User: The target is an S-adenosyl-L-methionine-dependent methyltransferase from Omphalotaceae, possibly one domain of it, and the binder is a 73-residue minibinder.
Target sequence: MFNAHQHHHHSPHDHGHDSNVEANRTHFDESAAKYEDDPVFIEFAEKVGIAIREVYPFDPNSTTALDFACGTGLTTRSYAPYVKSVLGVDISQKMLDKFMKQAEEKGFADKVTCVCTELKGAEGELDGLKFDIITCSMAYHHFHSIKDITTILCNYLKPNGMLLVIDIEAPEVEAGSENPIFEKMKDHDSVAHKHGFGVEEMKTVFEGAGLVSFDMKHVTHASLVGKFDFDAFLAKGVKPAN
Starting binder sequence: FKSNFRNLMFTLVEIAMEILVEQLRDVIDSGDGDEEEAEELRRDLREILRYAREFFDDQLDEDDEREIERLLR

Here is the predicted structure of the unmutated complex.
């Protein structure tokens, strides 16, 4: 029943319709600005950034990072001051345009690059680069096989490199409690993993990809209108030394 | 593959609106006419719709908005 409203009109370049292009651009920019003022978004982003910085010992002179499925760069910006470089990877050029624009506006453009591609684990992808840390935030619930994507990402870690995944926790099952959002989520096509993720599931996936020192912790809790709750986690795994 | 916090948040907002719409319709259709419950549901639905309009206007479906507006009257 409910569908996202689409404003994907980046393509038109008809000079006879400049007012239409300008109106669409202005409306889009206004929506994006309001989203950045959303207190739910601000608190969530802050908590994720804190969790990442608590787990990984960043060094601004040496740490290289990959932000996988980076979107507009929320996660990148939470640690950009503390790294030597970040590569953002996403399949959407529209998202990467915003990613780079935000990096420039926040003063991190000299540390940040991006690639529009779908990583398949093929030899020579990303020019053979490997990374000290890989982050993937709020993307795992969209993948058909988190086992496959975790294996692919592990290929881009340096020895001793760390993978950090942030996503939705599976709801806790306690006496008499239900989370109605997760029950309804089963009916939505945009979410491949409709129950969120549990510790044993993530551990099996990370260890199956060859990662060690697995840990998973709660990051934050959010609620819509005081009735519709969800929780987010950070899962960590380390690529063994050579 | 497109993913970020904004897209997830809109999915959750959309689901919350669906749940509230279903609950409000159930109260209206029950015949018992619990107006206090209906007004509580309308208040919640107004609140989440306002949030969606402010932060996700580019993603809201006009037909869905009209349906909700009819229920809020």
């Amino acid at each position: 029943m409910f569908n996202a409203h689409q404003h994907h009109h980046h393509s038109p370049h008809d000079h006879g319709h400049d007012s239409n292009v300008e109106a669409n651009r202005t409306h889009f920019d206004e929506s994006a600005a309001k989203y950045e003022d959303d207190p739910v978004f601000i608190e969530f982003a802050e908590k994720v950034g804190i969790a990442i910085r608590e787990v990984y010992p960043f060094d601004p002179n040496s740490t290289t990072a990959l932000d996988f499925a980076c979107g507009t760069g929320l996660t990148t910006r939470s640690y950009a001051p503390y790294v030597k470089s970040v590569l953002g990877v996403d399949i959407s050029q529209k998202m990467l345009d915003k990613f780079m624009k935000q990096a420039e506006e926040k003063g991190f453009a000299d540390k940040v690059t991006c690639v529009c591609t779908e990583l398949k684990g093929a030899e020579g992808e990303l020019d053979g680069l490997k990374f000290d840390i890989i982050t993937c935030s709020m993307a795992y619930h969209h993948f058909h096989s988190i086992k496959d994507i975790t294996t692919i990402l592990c290929n881009y870690l340096k020895p001793n490199g760390m993978l950090l995944v942030i996503d939705i926790e599976a709801p806790e099952v306690e006496a008499g409690s239900e989370n109605p959002i997760f029950e309804k989520m089963k009916d939505h096509d945009s979410v491949a993993h409709k129950h969120g993720f549990g510790v044993e599931e993530m551990k099996t996936v990370f260890e199956g990809a060859g990662l060690v020192s697995f840990d998973m912790k709660h990051v934050t809790h959010a609620s819509l209108v005081g009735k519709f709750d969800f929780d987010a986690f950070l899962a960590k795994g380390v690529k063994p030394a050579n | 593959f497109k993913s970020n916090f904004r897209n997830l948040m809109f999915t959750l907002v959309e689901i919350a609106m669906e749940i509230l719409v279903e609950q409000l319709r159930d109260v209206i259709d029950s015949g018992d006419g619990d107006e206090e419950e209906a007004e509580e549901l309308r208040r919640d639905l107004r609140e989440i719709l306002r949030y969606a309009r402010e932060f996700f206007d580019d993603q809201l479906d006009e037909d869905d908005e009209r349906e909700i507006e009819r229920l809020l009257r």
What does the site look like?

Advisor: Enzymes of this class transfer methyl groups from S-adenosyl-L-methionine to their substrates. The site mixes greasy and charged surface. Target residues F41, F44, M185, L224 and F230 offer hydrophobic contacts, while D37, D38, K184 and K227 carry charge. Binder helix 1 supplies most of the hydrophobic side chains, including F5, L8, M9, L12 and I15. Helix 2 adds Y51, which hydrogen-bonds to target D38, and F55, which packs nearby. All structures and binding changes discussed here are computed predictions, not laboratory observations.

User: Start with D58L+Q59F, in the loop after helix 2. What happens when a charged and a polar residue both become hydrophobic?

Advisor: The candidate performs about the same as the parent in silico, so the starting design stays the parent. D58 has only a slight contact with target S31, and Q59 has no steady one. After the substitutions, L58 packs against target A4 and F59 against H5, with a backbone-to-backbone hydrogen bond to H5 as well. Elsewhere, M9 loses its contact with V40. The new contacts are all with the target's N-terminal stretch, and they may add little to the main interface.

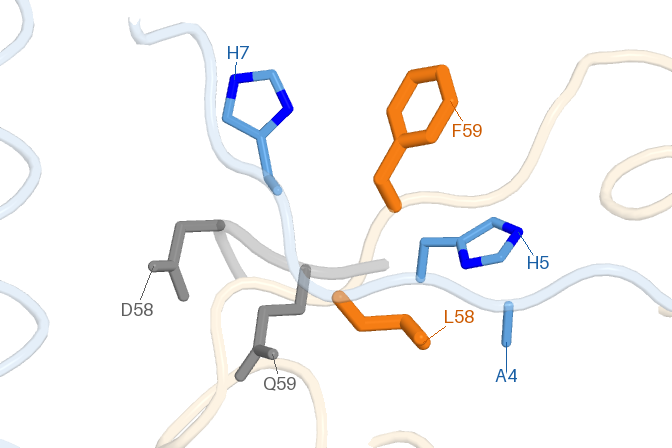
Close-up of D58L+Q59F with target residues A4, H5 and H7 in blue, the new side chains in orange and the old ones in gray, the old binder being laid onto the new pose. Here and below, any dashes link polar atoms that lie close in one sampled model; the text counts only contacts that most of the models share.

User: Next is E67R in helix 3, a reversal of charge. How does it fare?

Advisor: The modelled interaction is essentially unchanged, and the parent is kept. E67 packs against target M1, whereas R67 has no steady partner. Binder residues E18, D64 and I68 also lose contact with target F2, while Y51 gains packing on V40. Since so much contact with M1 and F2 disappears without a predicted penalty, that end of the target probably contributes little.

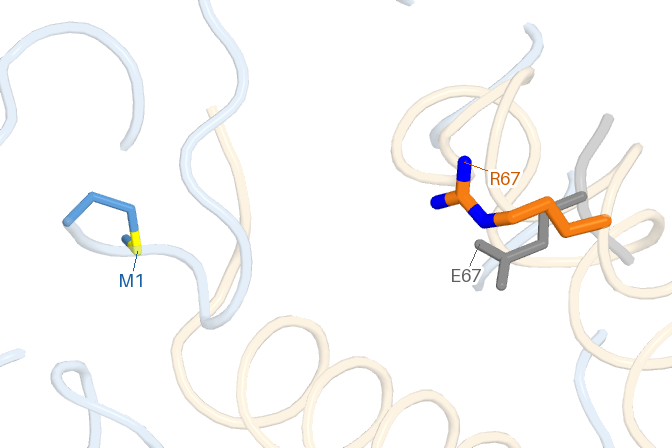
Close-up of E67R with target residue M1.

User: What about Y51H in helix 2, where a smaller aromatic ring replaces tyrosine?

Advisor: No clear change in binding is predicted, so the parent remains as it was. Y51 both hydrogen-bonds to and packs against target D38. H51 keeps the hydrogen bond but not the packing. The pose also shifts, and L12 loses M185. Histidine is still polar, and the hydrogen bond it preserves may be what keeps the prediction level.

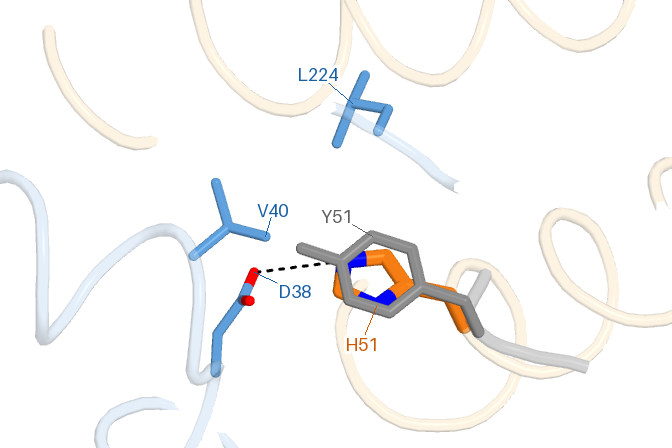
Close-up of Y51H with target residues D38, V40 and L224.

User: Now T11I+E22Q, both in helix 1. One makes a polar residue hydrophobic, and the other removes a negative charge. What is the result?

Advisor: This candidate is expected to bind about as well as the parent, which is not replaced. I11 makes only slight contacts with target H142, H188, S190 and V191, much as T11 does with most of them. E22 forms a salt bridge with target K184, which neutral Q22 cannot do. The pose shifts, and M9 loses V40 while L12 loses M185. With two substitutions made together, a small gain at one position could be hiding a small loss at the other.

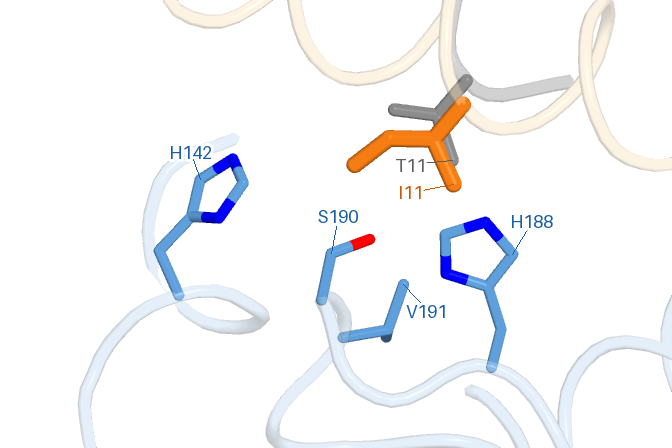
Close-up of T11I, from the T11I+E22Q candidate, with target residues H142, H188, S190 and V191.

User: Consider K2M, at the start of helix 1. Here a long charged side chain becomes a long hydrophobic one.

Advisor: K2M is predicted to improve binding, and it becomes the new parent. K2 has little more than a slight contact with target H142. M2 packs against E36 and F41 instead, and neighboring F1 gains F44, L74 and S137. There are losses too, as L8 no longer touches M138 and M9 no longer touches V40. Methionine is likely the better match for a hydrophobic neighbor such as F41, although the pose shift means that the whole end of the helix may contribute.

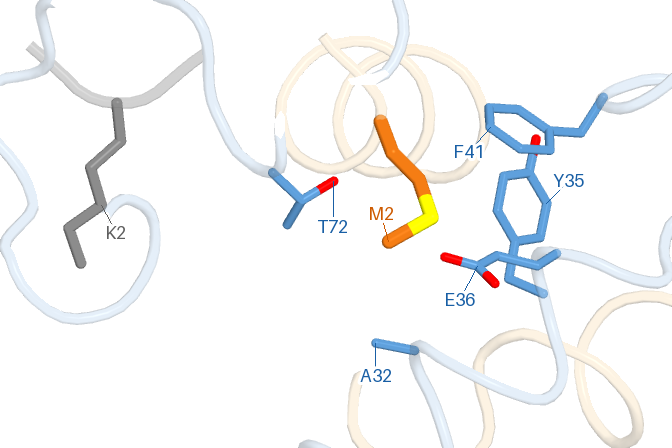
Close-up of K2M with target residues A32, Y35, E36, F41 and T72, the old binder being laid onto the new pose.

User: Return to position 51 with Y51A, which removes nearly the whole side chain. What follows?

Advisor: The candidate underperforms the parent in silico, so Y51 stays. In this parent, Y51 hydrogen-bonds to target D38 and packs against D38 and L224, whereas A51 has no steady contact. The pose shifts as well. N4 loses its hydrogen bond to the backbone of M138 and its packing there, and T11 loses a hydrogen bond to S190. Alanine is too small and nonpolar to replace tyrosine's contacts, which probably accounts for at least part of the drop.

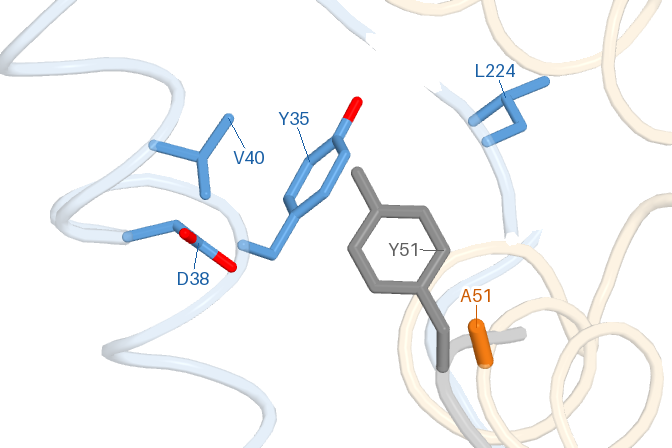
Close-up of Y51A with target residues Y35, D38, V40 and L224.

User: Next comes M9I+A16E, both in helix 1. One swaps a flexible hydrophobic side chain for a branched one, and the other adds a negative charge.

Advisor: Binding is predicted to be impaired by a large margin, and the candidate is set aside. In the parent, M9 packs on target L224 and F230, and A16 on F228. The model does not settle on a trustworthy placement for the new version, so there are no new contacts to interpret. A charged glutamate facing F228 is a plausible problem, but the pair was not separated, and M9I may share the blame.

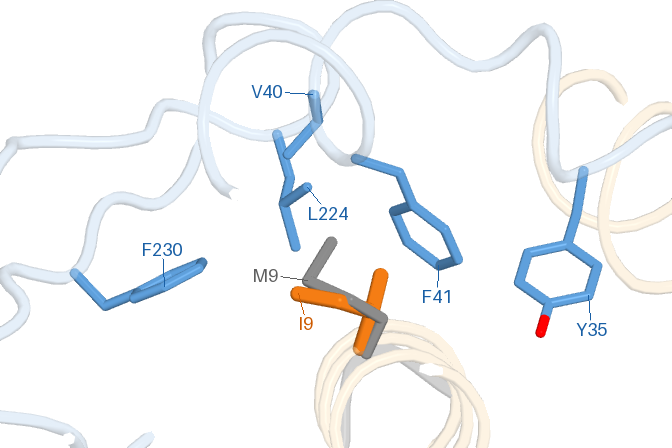
Close-up of M9I, from the M9I+A16E candidate, with target residues Y35, V40, F41, L224 and F230.

User: How about I48L in helix 2, a change of shape between two hydrophobic residues of the same size?

Advisor: I48L is expected to be a stronger binder than the parent, and it is carried forward. The contacts do not readily explain this. I48 packs on target L224 and V225, while L48 keeps only V225. Nearby, D44 gains V225, but Y51 loses L224. Leucine remains hydrophobic, as suits V225, yet the listed contacts give no clear reason for it to be preferred over isoleucine.

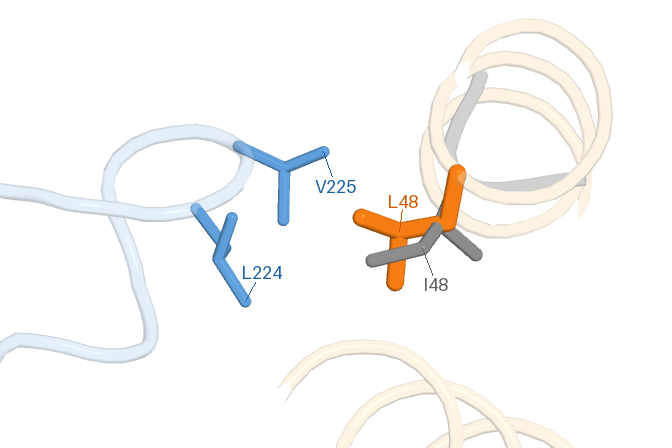
Close-up of I48L with target residues L224 and V225.

User: Try T11R, which puts a long positive side chain in helix 1.

Advisor: The prediction barely moves, and T11 is retained in the parent. T11 has no steady contact here, whereas R11 forms a hydrogen bond to target S190. One added polar contact, perhaps at the edge of the interface, does not seem to be worth much by itself.

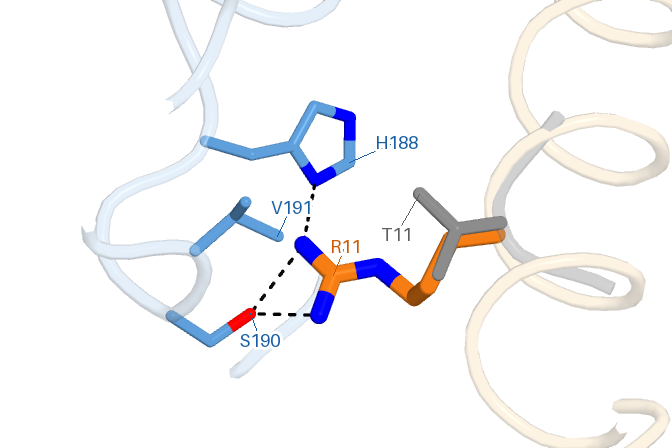
Close-up of T11R with target residues H188, S190 and V191.

User: Now L12F+I15R, again in helix 1. One enlarges a hydrophobic side chain, and the other replaces a hydrophobic one with a positive charge.

Advisor: The modelled interaction gets stronger, and both substitutions enter the new parent. L12 packs on target I181, M185 and F230. F12 keeps all three and adds F182. I15 touches I181, K184, M185 and H188, but R15 retains only I181. F55 also gains D37. The larger aromatic ring at position 12 is the likelier source of the gain, but this candidate alone cannot prove it.

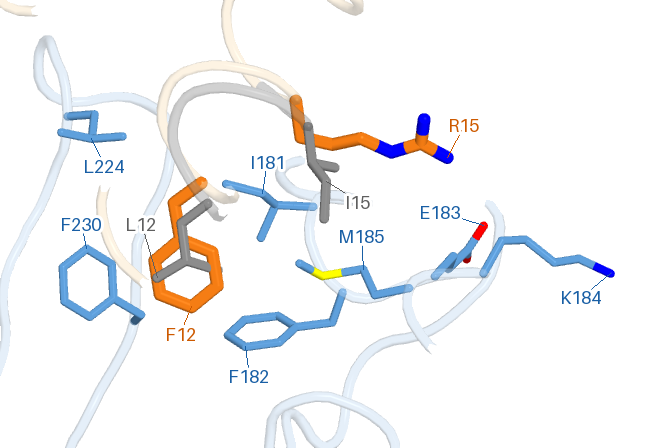
Close-up of L12F+I15R with target residues I181, F182, E183, K184, M185, L224 and F230.

User: Does R15A help to clarify that position?

Advisor: Only partly: R15A comes out level with the parent, so R15 stays. R15 packs on target I181, while the much smaller A15 packs on K184. E18 gains contact with K184, and D58 loses S31. The arginine side chain therefore appears dispensable, but the comparison does not show how either residue ranks against the earlier isoleucine.

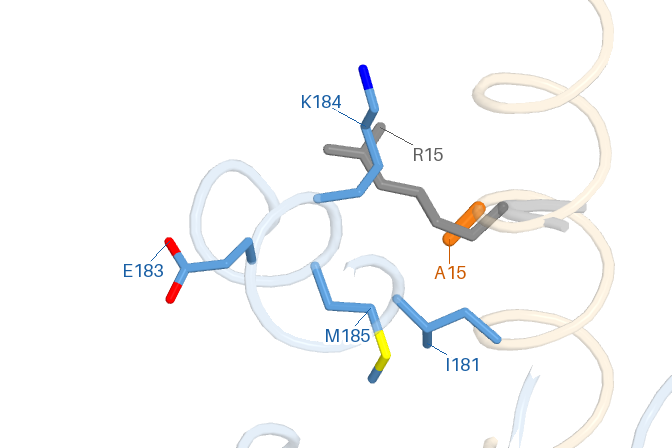
Close-up of R15A with target residues I181, E183, K184 and M185.

User: What does L8F do, one helical turn before F12?

Advisor: L8F outperforms the parent in silico and replaces it. L8 packs on target I168 alone, whereas F8 reaches I168, M185 and F230. Around it, M9 gains V40 and L224, and F12 gains L224, though R6 loses A32 and V13 loses L224. The larger aromatic side chain probably covers more of this hydrophobic patch.

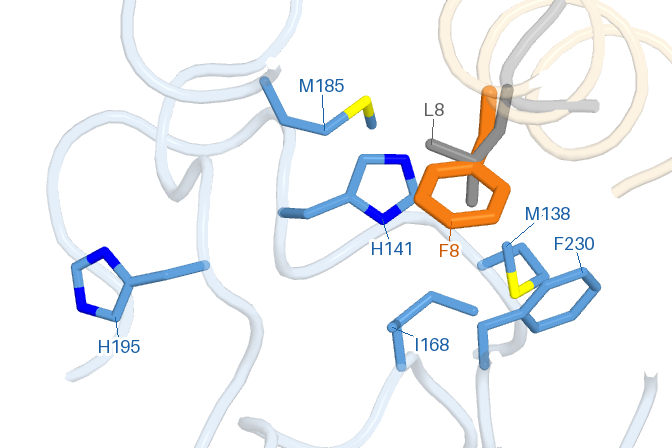
Close-up of L8F with target residues M138, H141, I168, M185, H195 and F230.

User: Move to helix 2 and E54Y. What happens when a negative charge gives way to an aromatic ring?

Advisor: No meaningful difference is predicted, and E54 remains. E54 packs on target K34. Y54 does too, and its backbone also hydrogen-bonds to K34. F55, however, loses P39. The ring may offset the lost negative charge beside a lysine, leaving little net effect.

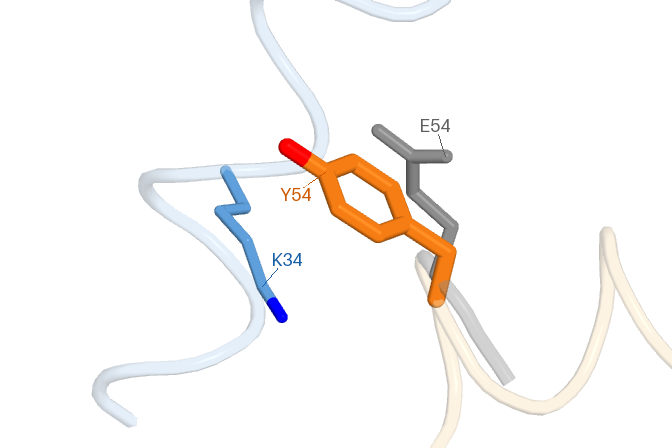
Close-up of E54Y with target residue K34.

User: And R25Y, near the end of helix 1?

Advisor: The candidate is expected to match the parent, so R25 is kept. R25 has no steady target contact, while Y25 packs on target M1. As with E67R, contact with M1 seems to matter little to the prediction.

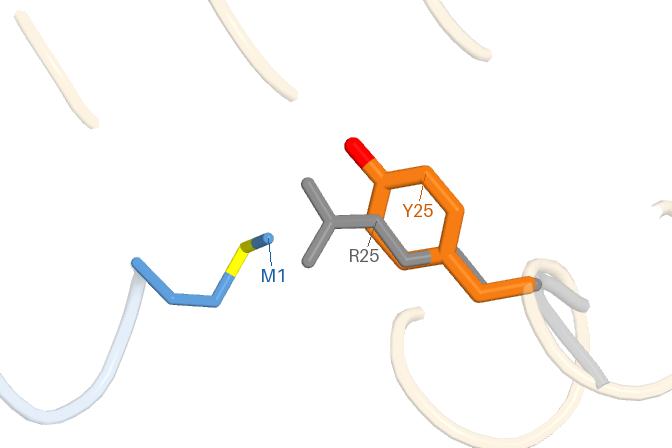
Close-up of R25Y with target residue M1.

User: Go back to position 54 with E54I, this time a purely hydrophobic side chain.

Advisor: Again the result is about even, and the parent keeps E54. Its packing on target K34 fades to a slight contact with I54, and R15 loses I181. Isoleucine cannot pair with the lysine's charge, but the contact at this position seems too minor for that to show.

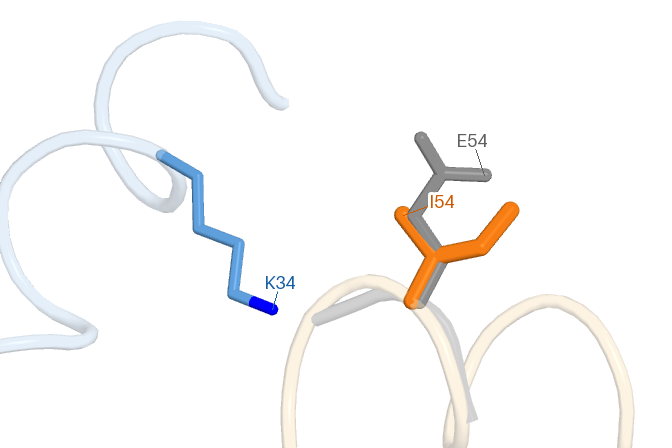
Close-up of E54I with target residue K34.

User: Finally, take Q59K in the loop, which adds a positive charge.

Advisor: Q59K neither boosts nor diminishes predicted binding noticeably, and Q59 stays. Neither side chain has a steady target contact. Nearby, D57 gains a salt bridge with target K34 and a hydrogen bond to Y35, while F56 loses Y35. Those changes may roughly cancel.

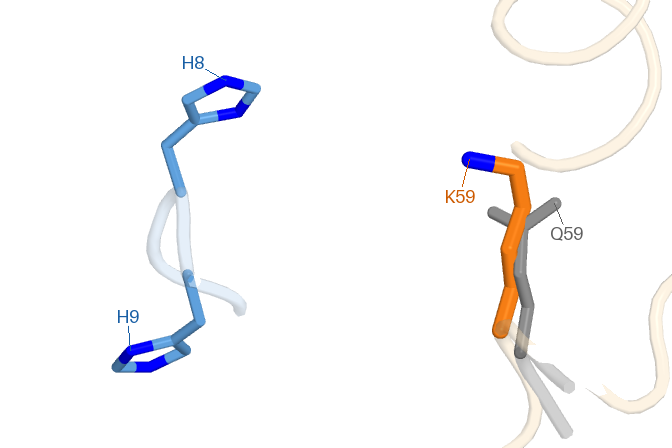
Close-up of Q59K with target residues H8 and H9.

User: Which design is best overall, and what does it look like?

Advisor: It is the parent that emerged from L8F, carrying K2M, L8F, L12F, I15R and I48L. It is predicted to be a far stronger binder than the starting design, with a confidently modelled interface.
Final binder sequence: FMSNFRNFMFTFVERAMEILVEQLRDVIDSGDGDEEEAEELRRDLRELLRYAREFFDDQLDEDDEREIERLLR

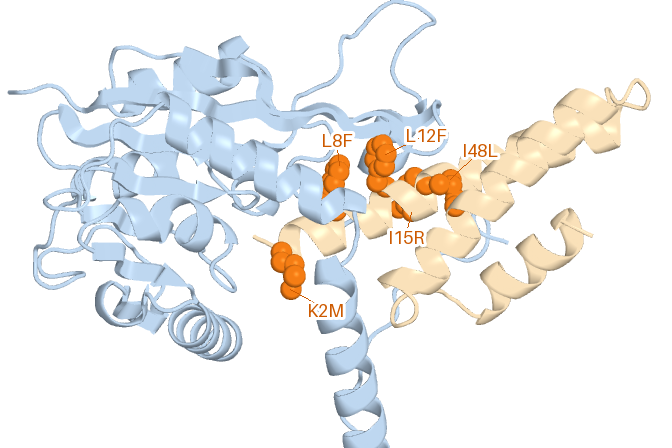
The whole final complex, with the target in pale blue, the binder in pale orange and the side chains that differ from the start as orange spheres.

User: So what does this target want from a binder?

Advisor: The predictions favor a hydrophobic face on helix 1. Position 2 does better with methionine than lysine, close to target Y35, E36 and F41. Position 8 favors phenylalanine over leucine, against I168, M185 and F230. Phenylalanine at position 12 also looks favorable beside I181, F182, M185 and F230, though it arrived together with I15R. Position 15 tolerates arginine or alanine equally well.

On helix 2, position 48 favors leucine over isoleucine near V225, for reasons the contacts leave open. Position 51 needs a side chain that can hydrogen-bond to D38: tyrosine and histidine came out level in the starting design, while alanine was worse in a later parent.

The predictions advise against stripping position 51 down to alanine, and against combining M9I with A16E, though which of that pair does the harm is unknown. Extra contacts at the edges offer little. Changes at positions 25, 54, 59 and 67 left the prediction about level, as did T11R, even when they gained a contact. Effort is better spent on the hydrophobic center of helix 1 and on keeping the D38 contact.